Client: What surface does this minibinder cover on its target, an Arm DNA-binding domain-containing protein from Pseudomonas?

The target sequence is MKTKITLKLISGLEPGTKAYRVHDTQQPGLFIRVLPSGHMSYMVTWARNKNVTLGRVGKMTLDQARREVARYLAEAHEHGEPLAVTSGRRDATIPTLEAFLDDHFEPWALGHHKDGENGLRAIRHSFAELLPLRLDEIDARRIEKLRSCWLESGLAPTTANRNLVRLKGALSRAVEWGCLRFTRL

The starting binder is EVEEFVEDAIEYLKEYKDEDPELKEDAANEVLDQVENEYGDEDEDVLNELYILVEEAIDLVDSL

Predicted starting complex, target first:
């Protein structure tokens, strides 16, 4: 639903059987997420599937939410994403796949695995498209797309599965070492 | 897989069980944001089921 959000509108919002969104026409990029439980939060969106919670309705005012959205969007325009996402405690500590492999995984793999160099080379080659992504941006959807592309190009299914096992192993180490909070593989 | 996401979310939220309420709320919001960002293109019924399960997981960890 798209409308001008007002305090009167907010006071009349009711939970449904499904989660729903109310997009603000006054501040594009602002919406309220209403969950079936009745929990309502102000949200900012700056691109498809790029959303962040700003605060609970009732704890954060509508005026504050509009100002925060405007700030987040200006930062996303200048930097590609809001600075809070980039420099937030969790995002600031999450390396890219390439940085993780270079700074943490390679030293460990070369010291602990006889075949570490070959395994690392295979990860860099097979997942080259993912190397610039932060570890938390790598999800099952991206992996399934990549696997489908490999199979269409003629890669053997057993080789594709081995590549995925190698990546999953690396991401498990990232979680263990505090570089990633949890994996979605 | 919805089930695997919820299990991973529970493990993540448990890391914050002893933290200040604000940090717990931030962690919960991160999990809810991930639902929107990762599953926003899924069928609406699947997305809604995931929101319900994640809110249940948040409440469960909060009760520990």
């Amino acid at each position: 639903m798209k409308t001008k959000i007002t305090l009167k509108l907010i006071s009349g919002l009711e939970p449904g059987t499904k989660a729903y969104r109310v997009h603000d026409t006054q501040q594009p990029g602002l919406f309220i997420r209403v969950l079936p439980s009745g929990h309502m939060s102000y949200m900012v969106t700056w691109a498809r599937n790029k959303n962040v919670t700003l605060g609970r309705v009732g704890k954060m005012t509508l005026d504050q939410a509009r100002r925060e959205v405007a700030r987040y969007l200006a930062e996303a325009h200048e930097h590609g994403e809001p600075l809070a996402v980039t420099s937030g405690r969790r995002d600031a500590t999450i390396p890219t796949l390439e940085a993780f492999l270079d700074d943490h995984f390679e030293p460990w793999a070369l010291g602990h695995h006889k075949d570490g160099e070959n395994g690392l080379r295979a990860i860099r080659h097979s997942f080259a498209e993912l190397l610039p992504l932060r570890l938390d941006e790598i999800d099952a959807r991206r992996i399934e797309k990549l696997r489908s592309c490999w199979l269409e190009s003629g890669l053997a299914p057993t080789t594709a599965n081995r590549n995925l096992v190698r990546l999953k192993g690396a991401l498990s180490r990232a979680v263990e070492w505090g570089c990633l909070r949890f994996t979605r593989l | 897989e919805v089930e695997e996401f919820v299990e991973d979310a529970i493990e993540y939220l448990k890391e914050y069980k002893d933290e200040d309420p604000e940090l717990k709320e931030d962690a919960a919001n991160e999990v809810l944001d991930q639902v929107e960002n990762e599953y926003g293109d899924e069928d609406e019924d699947v997305l809604n089921e995931l929101y319900i399960l994640v809110e249940e997981a948040i409440d469960l960890v909060d009760s520990l």

Consultant: Its second and third helices lie across strands and loops rich in arginine and lysine, while its first helix reaches the end of the target chain. Every structure and effect here is computed by a predictive model, not measured.

Client: Should binder valine 31 to alanine be considered a gain-of-binding mutation?

Consultant: No, it is predicted to be neutral. Neither side chain at this second-helix position holds a contact with the target, although binder Tyr12 loses its hydrogen bond to target Arg181. The starting design remains the current lead, on which the next trial builds.

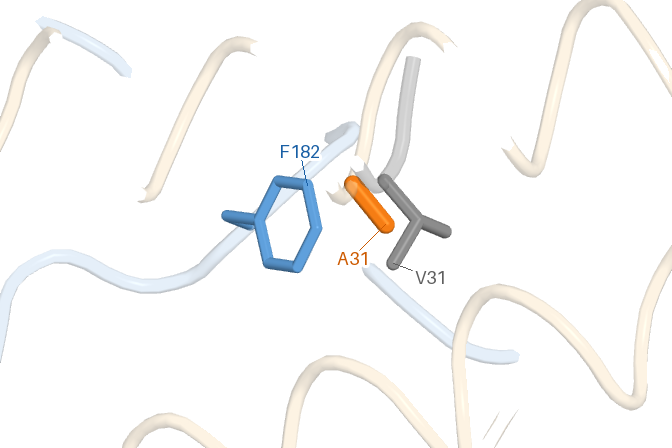
Valine 31 to alanine is shown with target Phe182, with the old side chain gray, the new one orange and the target blue. These views use one predicted model apiece and draw its polar contacts as dashes; the text goes by what most predictions agree on, which may be fewer bonds.

Client: Do glutamate 30 to asparagine and glutamate 36 to aspartate strengthen binding?

Consultant: Yes, predicted binding strengthens, and this becomes the current lead. In a shifted pose, the second helix's shorter Asp36 keeps its contacts with target Arg21 and Asn51 and adds a salt bridge to target Arg33. Binder Asn30 hydrogen-bonds to target Arg89, whereas Glu30 only grazes target Arg181. Pairing one carboxylate with two arginines plausibly helps, but neither mutation is isolated.

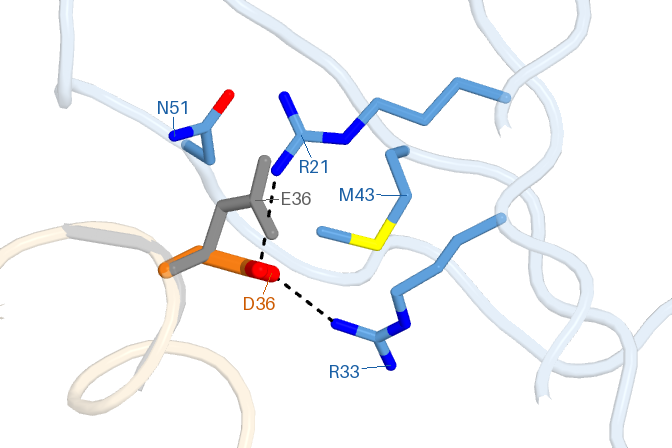
Glutamate 36 to aspartate is shown with target Arg21, Arg33, Met43 and Asn51.

Client: What is your verdict on glutamate 25 to lysine, asparagine 29 to serine, leucine 32 to methionine and glutamate 44 to arginine: help, hindrance or neither?

Consultant: A large predicted hindrance, leaving no reliable placement for the binder. In the current lead, Glu25 pairs with target Arg56 and Lys59, Asn29 touches target Thr53, Leu32 meets target Arg33 and Leu35, and Glu44 rests against target Lys18. Reversing two charges beside positive residues may cause repulsion, though the blame cannot be divided.

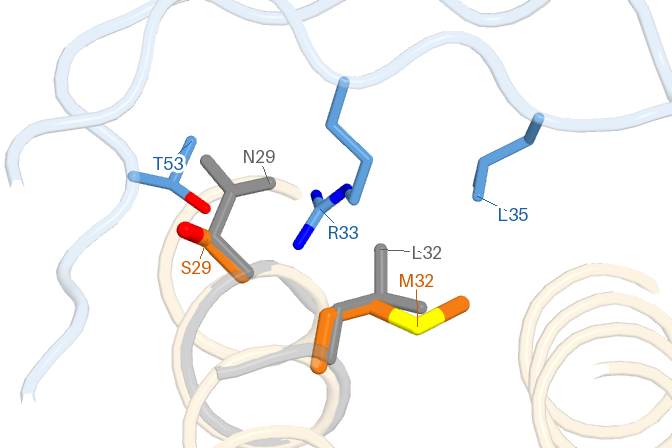
Asparagine 29 to serine and leucine 32 to methionine are shown with target Arg33, Leu35 and Thr53.

Client: Do aspartate 33 to serine and glutamate 44 to alanine improve binding?

Consultant: No, the prediction is roughly neutral, so neither is kept. Serine preserves the aspartate's hydrogen bonds to target Thr53, while alanine gives up target Lys18. As the pose shifts, binder Asn37 loses some contacts and the first helix gains packing against target Arg181 and Phe182, perhaps compensating.

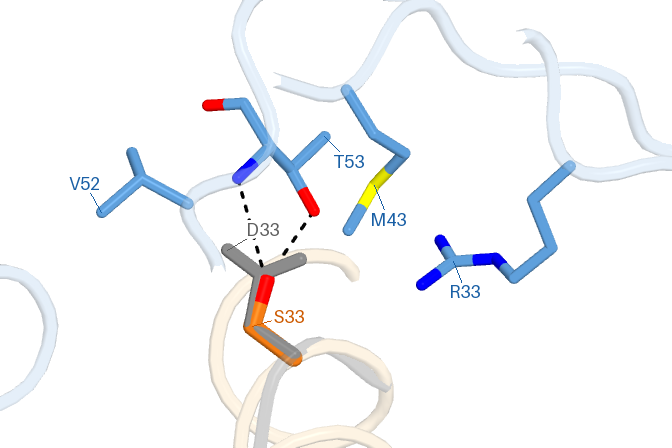
Aspartate 33 to serine is shown with target Arg33, Met43, Val52 and Thr53.

Client: Are leucine 32 to arginine, aspartate 33 to tryptophan, aspartate 36 to alanine and asparagine 37 to serine likely to be harmful?

Consultant: Yes, they are predicted to be very harmful, with no convincing complex. This stretch of the second helix normally meets target Arg21, Arg33, Leu35, Asn51 and Thr53. Adding positive charge and bulk while removing acids probably spoils that match.

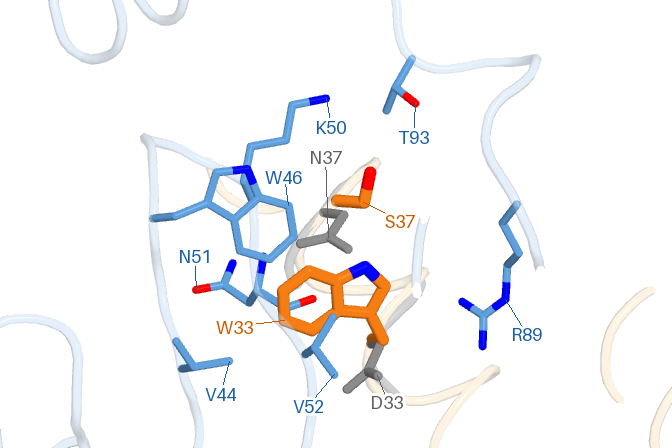
Aspartate 33 to tryptophan and asparagine 37 to serine are shown with target Trp46, Lys50, Asn51 and Val52.

Client: Tell me whether aspartate 36 to threonine with asparagine 37 to serine affects binding.

Consultant: It seems to: predicted binding weakens sharply, and the pose becomes uncertain. Threonine cannot form the salt bridges to target Arg21 and Arg33. Serine may be too short to replace binder Asn37, which touches target Asn49 and hydrogen-bonds to both backbone and side chain of target Asn51.

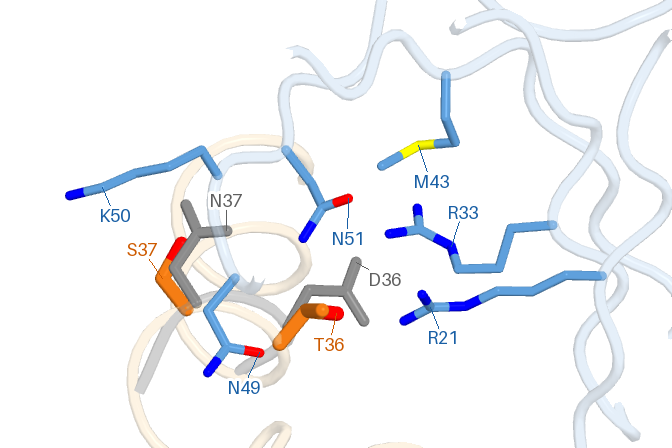
Aspartate 36 to threonine and asparagine 37 to serine are shown with target Arg21, Arg33, Asn49 and Asn51.

Client: Does asparagine 30 to lysine count as a gain-of-binding mutation?

Consultant: No, modelled binding is about unchanged, and binder Asn30 stays. The pose shifts and the hydrogen bond to target Arg89 disappears, suggesting that this bond contributes little.

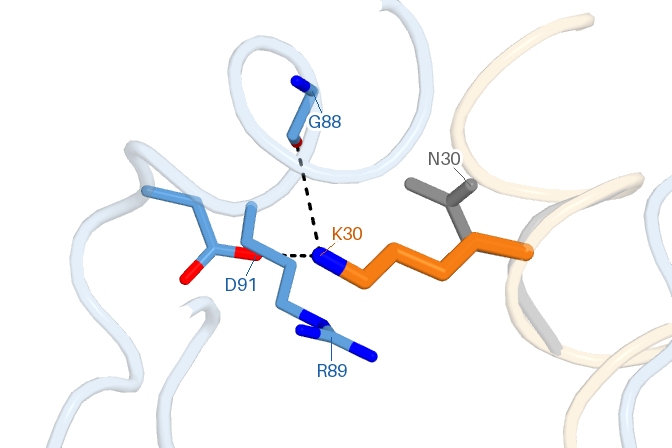
Asparagine 30 to lysine is shown with target Gly88, Arg89 and Asp91.

Client: Does glutamate 55 to proline strengthen binding?

Consultant: No, predicted binding gets much weaker, with no dependable pose. Binder Glu55, in the third helix, lies against target Leu35 and hydrogen-bonds to target Ser37. Proline cannot supply that side-chain bond and may also distort the helix.

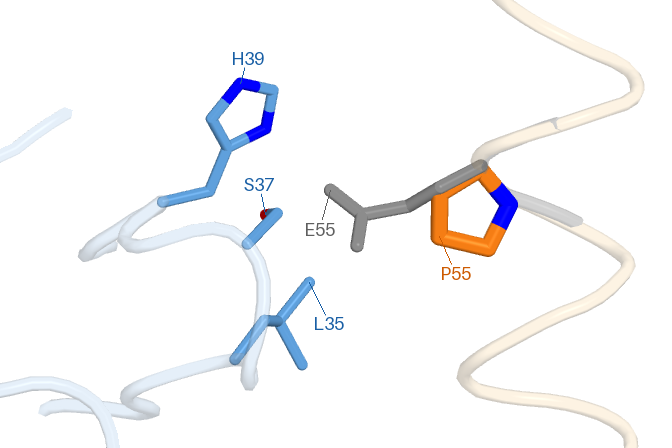
Glutamate 55 to proline is shown with target Leu35, Ser37 and His39.

Client: Is asparagine 37 to glutamate with glutamate 44 to glutamine a help, a hindrance or neither?

Consultant: A major hindrance in the prediction, which cannot place the binder reliably. Binder Glu44 touches target Lys18, but the earlier trial with alanine there is neutral, so suspicion falls on position 37. Glutamate is longer and lacks asparagine's hydrogen-bond donor, probably making it a poor partner for target Asn51.

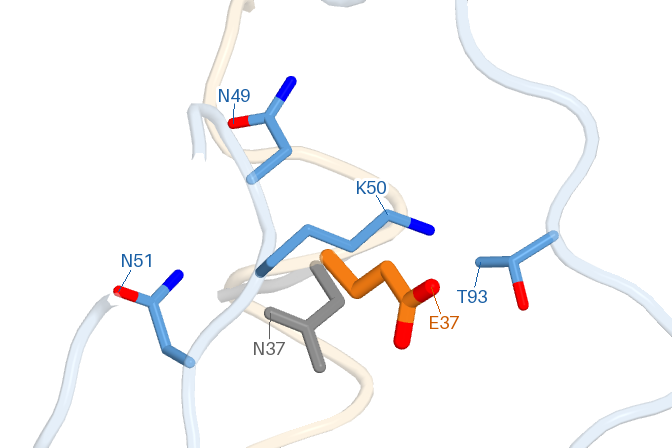
Asparagine 37 to glutamate is shown with target Asn49, Lys50, Asn51 and Thr93.

Client: Do glutamate 44 to arginine and glutamate 55 to arginine improve binding?

Consultant: No, they make predicted binding far worse, and no clear pose emerges. Binder Arg44 may repel target Lys18, while Arg55 may fit poorly where glutamate meets target Leu35 and Ser37. Either could be responsible.

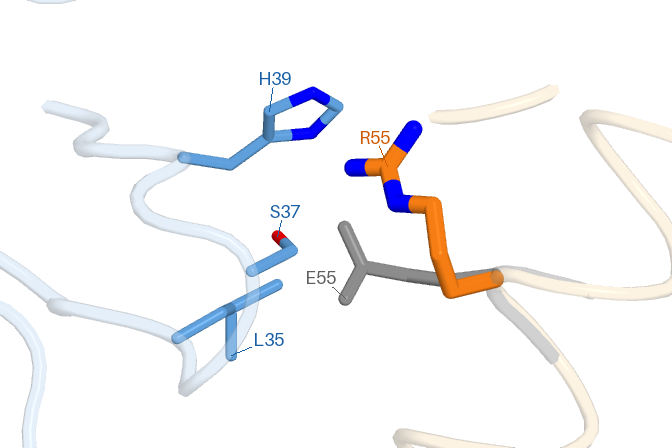
Glutamate 55 to arginine is shown with target Leu35, Ser37 and His39.

Client: Are aspartate 33 to leucine and aspartate 36 to glutamine likely to harm binding?

Consultant: No, they are expected to be neutral, and the current lead stands. The binder shifts: its Leu33 meets target Glu176 instead of Thr53, and its Gln36 has no lasting partner. New first-helix packing against target Arg181 and Phe182 may offset the lost salt bridges. Neither aspartate appears indispensable.

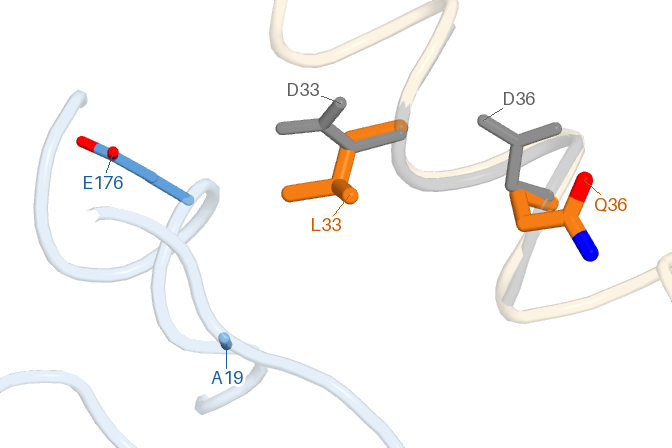
Aspartate 33 to leucine and aspartate 36 to glutamine are shown with target Ala19 and Glu176.

Client: Tell me whether asparagine 29 to aspartate, aspartate 45 to isoleucine, asparagine 48 to glutamine and tyrosine 51 to proline affect binding.

Consultant: They seem to: computed binding weakens greatly, without a trustworthy pose. In the current lead, Asn29 touches target Thr53, Asp45 pairs with target Lys18, Asn48 bonds to the backbone of target Ala19, and Tyr51 covers target Ala19, Arg33 and Leu35. The lost salt bridge, the missing ring and a proline within the third helix are all plausible causes.

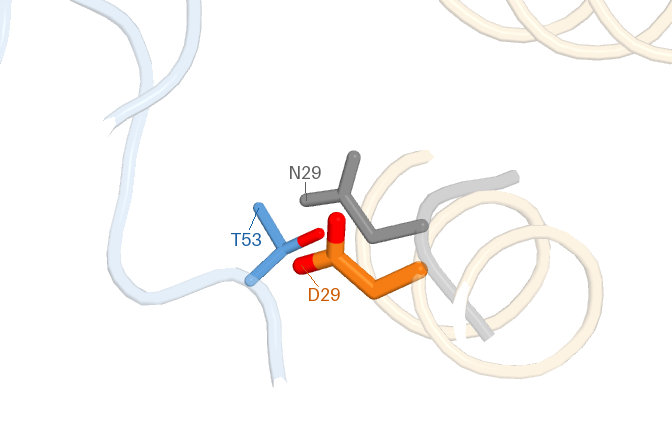
Asparagine 29 to aspartate is shown with target Thr53.

Client: Should asparagine 48 to threonine be considered a gain-of-binding mutation?

Consultant: Yes, it gains predicted binding and joins the current lead. Both side chains at this third-helix position touch target Lys18 and hydrogen-bond to the backbone of target Ala19, so local contacts do not explain the gain. The shifted pose may contribute: binder Glu38 gains a salt bridge to target Arg181, although binder Glu44 leaves target Lys18.

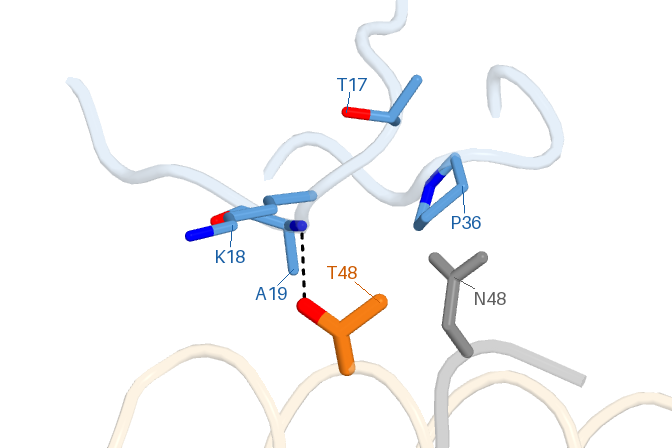
Asparagine 48 to threonine is shown with target Thr17, Lys18, Ala19 and Pro36.

Client: Does tyrosine 51 to threonine strengthen binding?

Consultant: No, modelled binding gets far weaker, and the binder's placement becomes doubtful. The ring spans target Ala19, Arg33 and Leu35, a patch that small, branched threonine probably cannot cover. This time the loss belongs to one mutation.

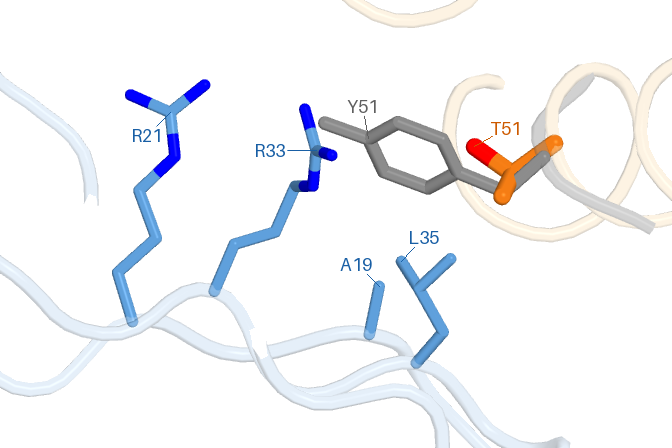
Tyrosine 51 to threonine is shown with target Ala19, Arg21, Arg33 and Leu35.

Client: What is your verdict on asparagine 30 to glutamate with aspartate 36 to glutamate?

Consultant: Neither help nor hindrance, as predicted, so the current lead stays. Binder Glu36 keeps the salt bridge to target Arg21 but loses target Arg33. Binder Glu30 pairs with target Arg181, whereas Asn30 now only brushes target Phe182. Other contacts trade places as the pose shifts. Undoing the earlier gain at little cost suggests that its value depends on the surrounding sequence.

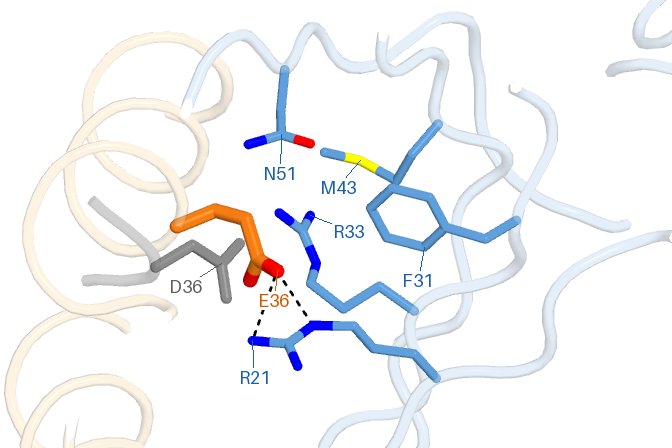
Aspartate 36 to glutamate is shown with target Arg21, Phe31, Arg33, Met43 and Asn51.

Client: Do aspartate 8 to arginine and tyrosine 51 to phenylalanine improve binding?

Consultant: Yes, predicted binding improves, and both are carried forward. Phenylalanine still covers target Ala19, Arg33 and Leu35, so the hydroxyl appears unnecessary. In the first helix, Arg8 forfeits the aspartate's salt bridge to target Arg181, while a shift brings binder Ile52 against target Pro36. Neither mutation can take sole credit.

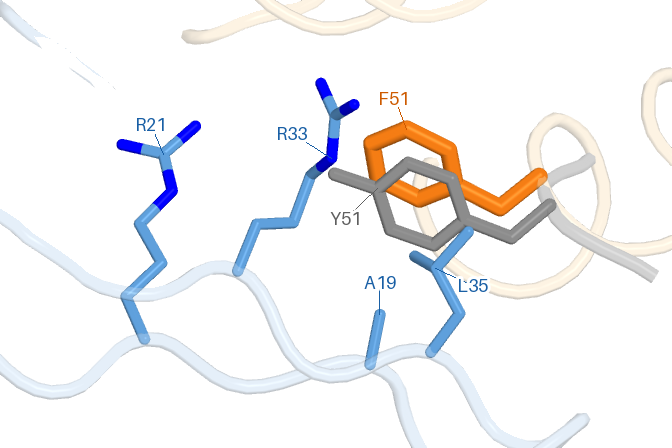
Tyrosine 51 to phenylalanine is shown with target Ala19, Arg21, Arg33 and Leu35.

Client: Is aspartate 41 to histidine likely to be harmful?

Consultant: Yes, it is predicted to be harmful and is dropped. From the loop between the second and third helices, binder Asp41 forms a salt bridge with target Arg48 and a hydrogen bond with target Asn49. Histidine, bulkier and without the negative charge, keeps neither, which probably explains the loss.

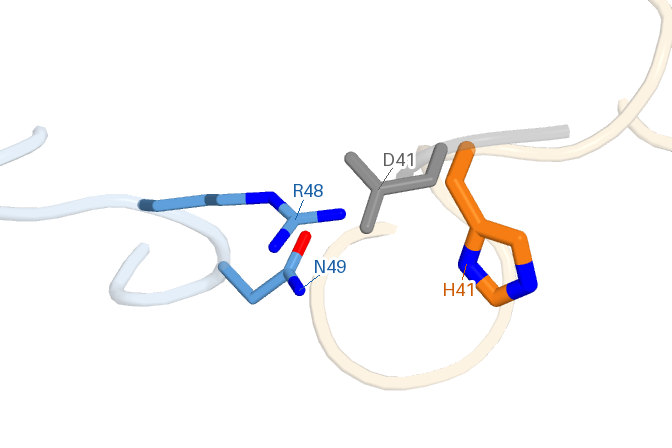
Aspartate 41 to histidine is shown with target Arg48 and Asn49.

Client: Tell me whether tyrosine 12 to phenylalanine, valine 31 to alanine, valine 46 to isoleucine and leucine 47 to valine affect binding.

Consultant: They seem to: predicted binding improves, making this the current lead. Binder Tyr12 only skims target Arg181, whereas the less polar Phe12 settles against target Phe182, Thr183 and Leu185. Binder Ala31, neutral alone earlier, just reaches target Leu185. Binder positions 46 and 47 have no persistent target contact before or after. The new ring packing may help, but so might changes within the binder.

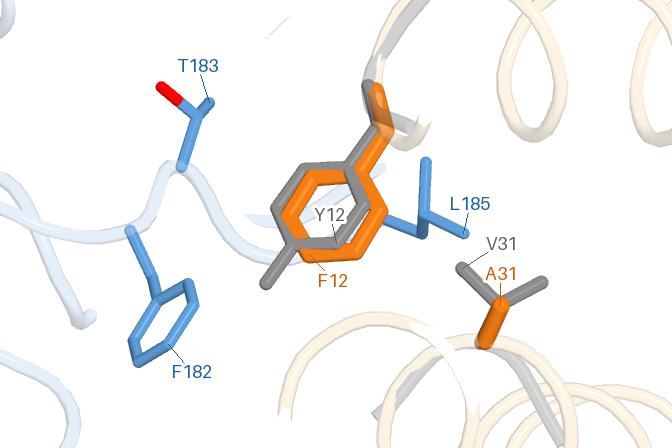
Tyrosine 12 to phenylalanine and valine 31 to alanine are shown with target Phe182, Thr183 and Leu185.

Client: Which design is best overall?

Consultant: That last one, which is predicted to bind far better than the start. It carries Arg8, Phe12, Asn30, Ala31, Asp36, Ile46, Val47, Thr48 and Phe51.

Its sequence is EVEEFVERAIEFLKEYKDEDPELKEDAANNALDQVDNEYGDEDEDIVTELFILVEEAIDLVDSL

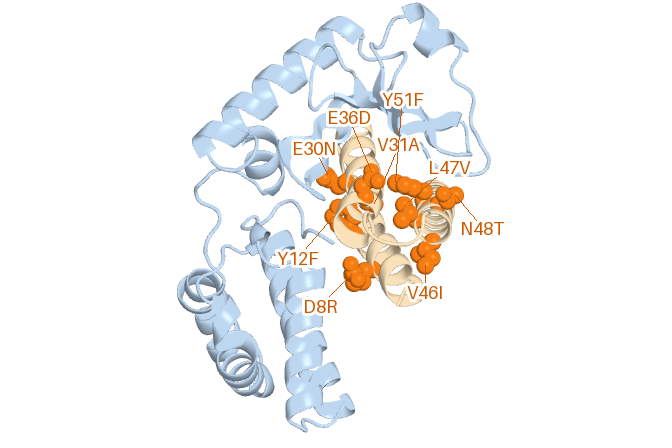
The final complex shows the target in pale blue and the binder in pale orange, with side chains that differ from the start as orange spheres.

Client: What does this target want from a binder?

Consultant: The predictions favor acids facing its positive residues: binder Glu25 at target Lys59, Asp33 and Asp36 at the target's Arg21 and Arg33 pair, Asp41 at target Arg48, and Glu44 and Asp45 at target Lys18. Of these, only Asp41 is tested alone.

They also favor an aromatic ring at binder position 51 over target Ala19, Arg33 and Leu35, and possibly phenylalanine at 12 against the target's tail. For hydrogen bonds, they favor binder Asn37 at target Asn51, Thr48 at the backbone of target Ala19, and Glu55 at target Ser37.

Binder positions 30 and 31 look tolerant, and 33, 36 and 44 accept some changes when the pose adjusts. The predictions disfavor proline in the third helix, a small side chain at 51, losing the acid at 41, and combinations that replace Asn37 or turn the glutamates at 25, 44 and 55 positive.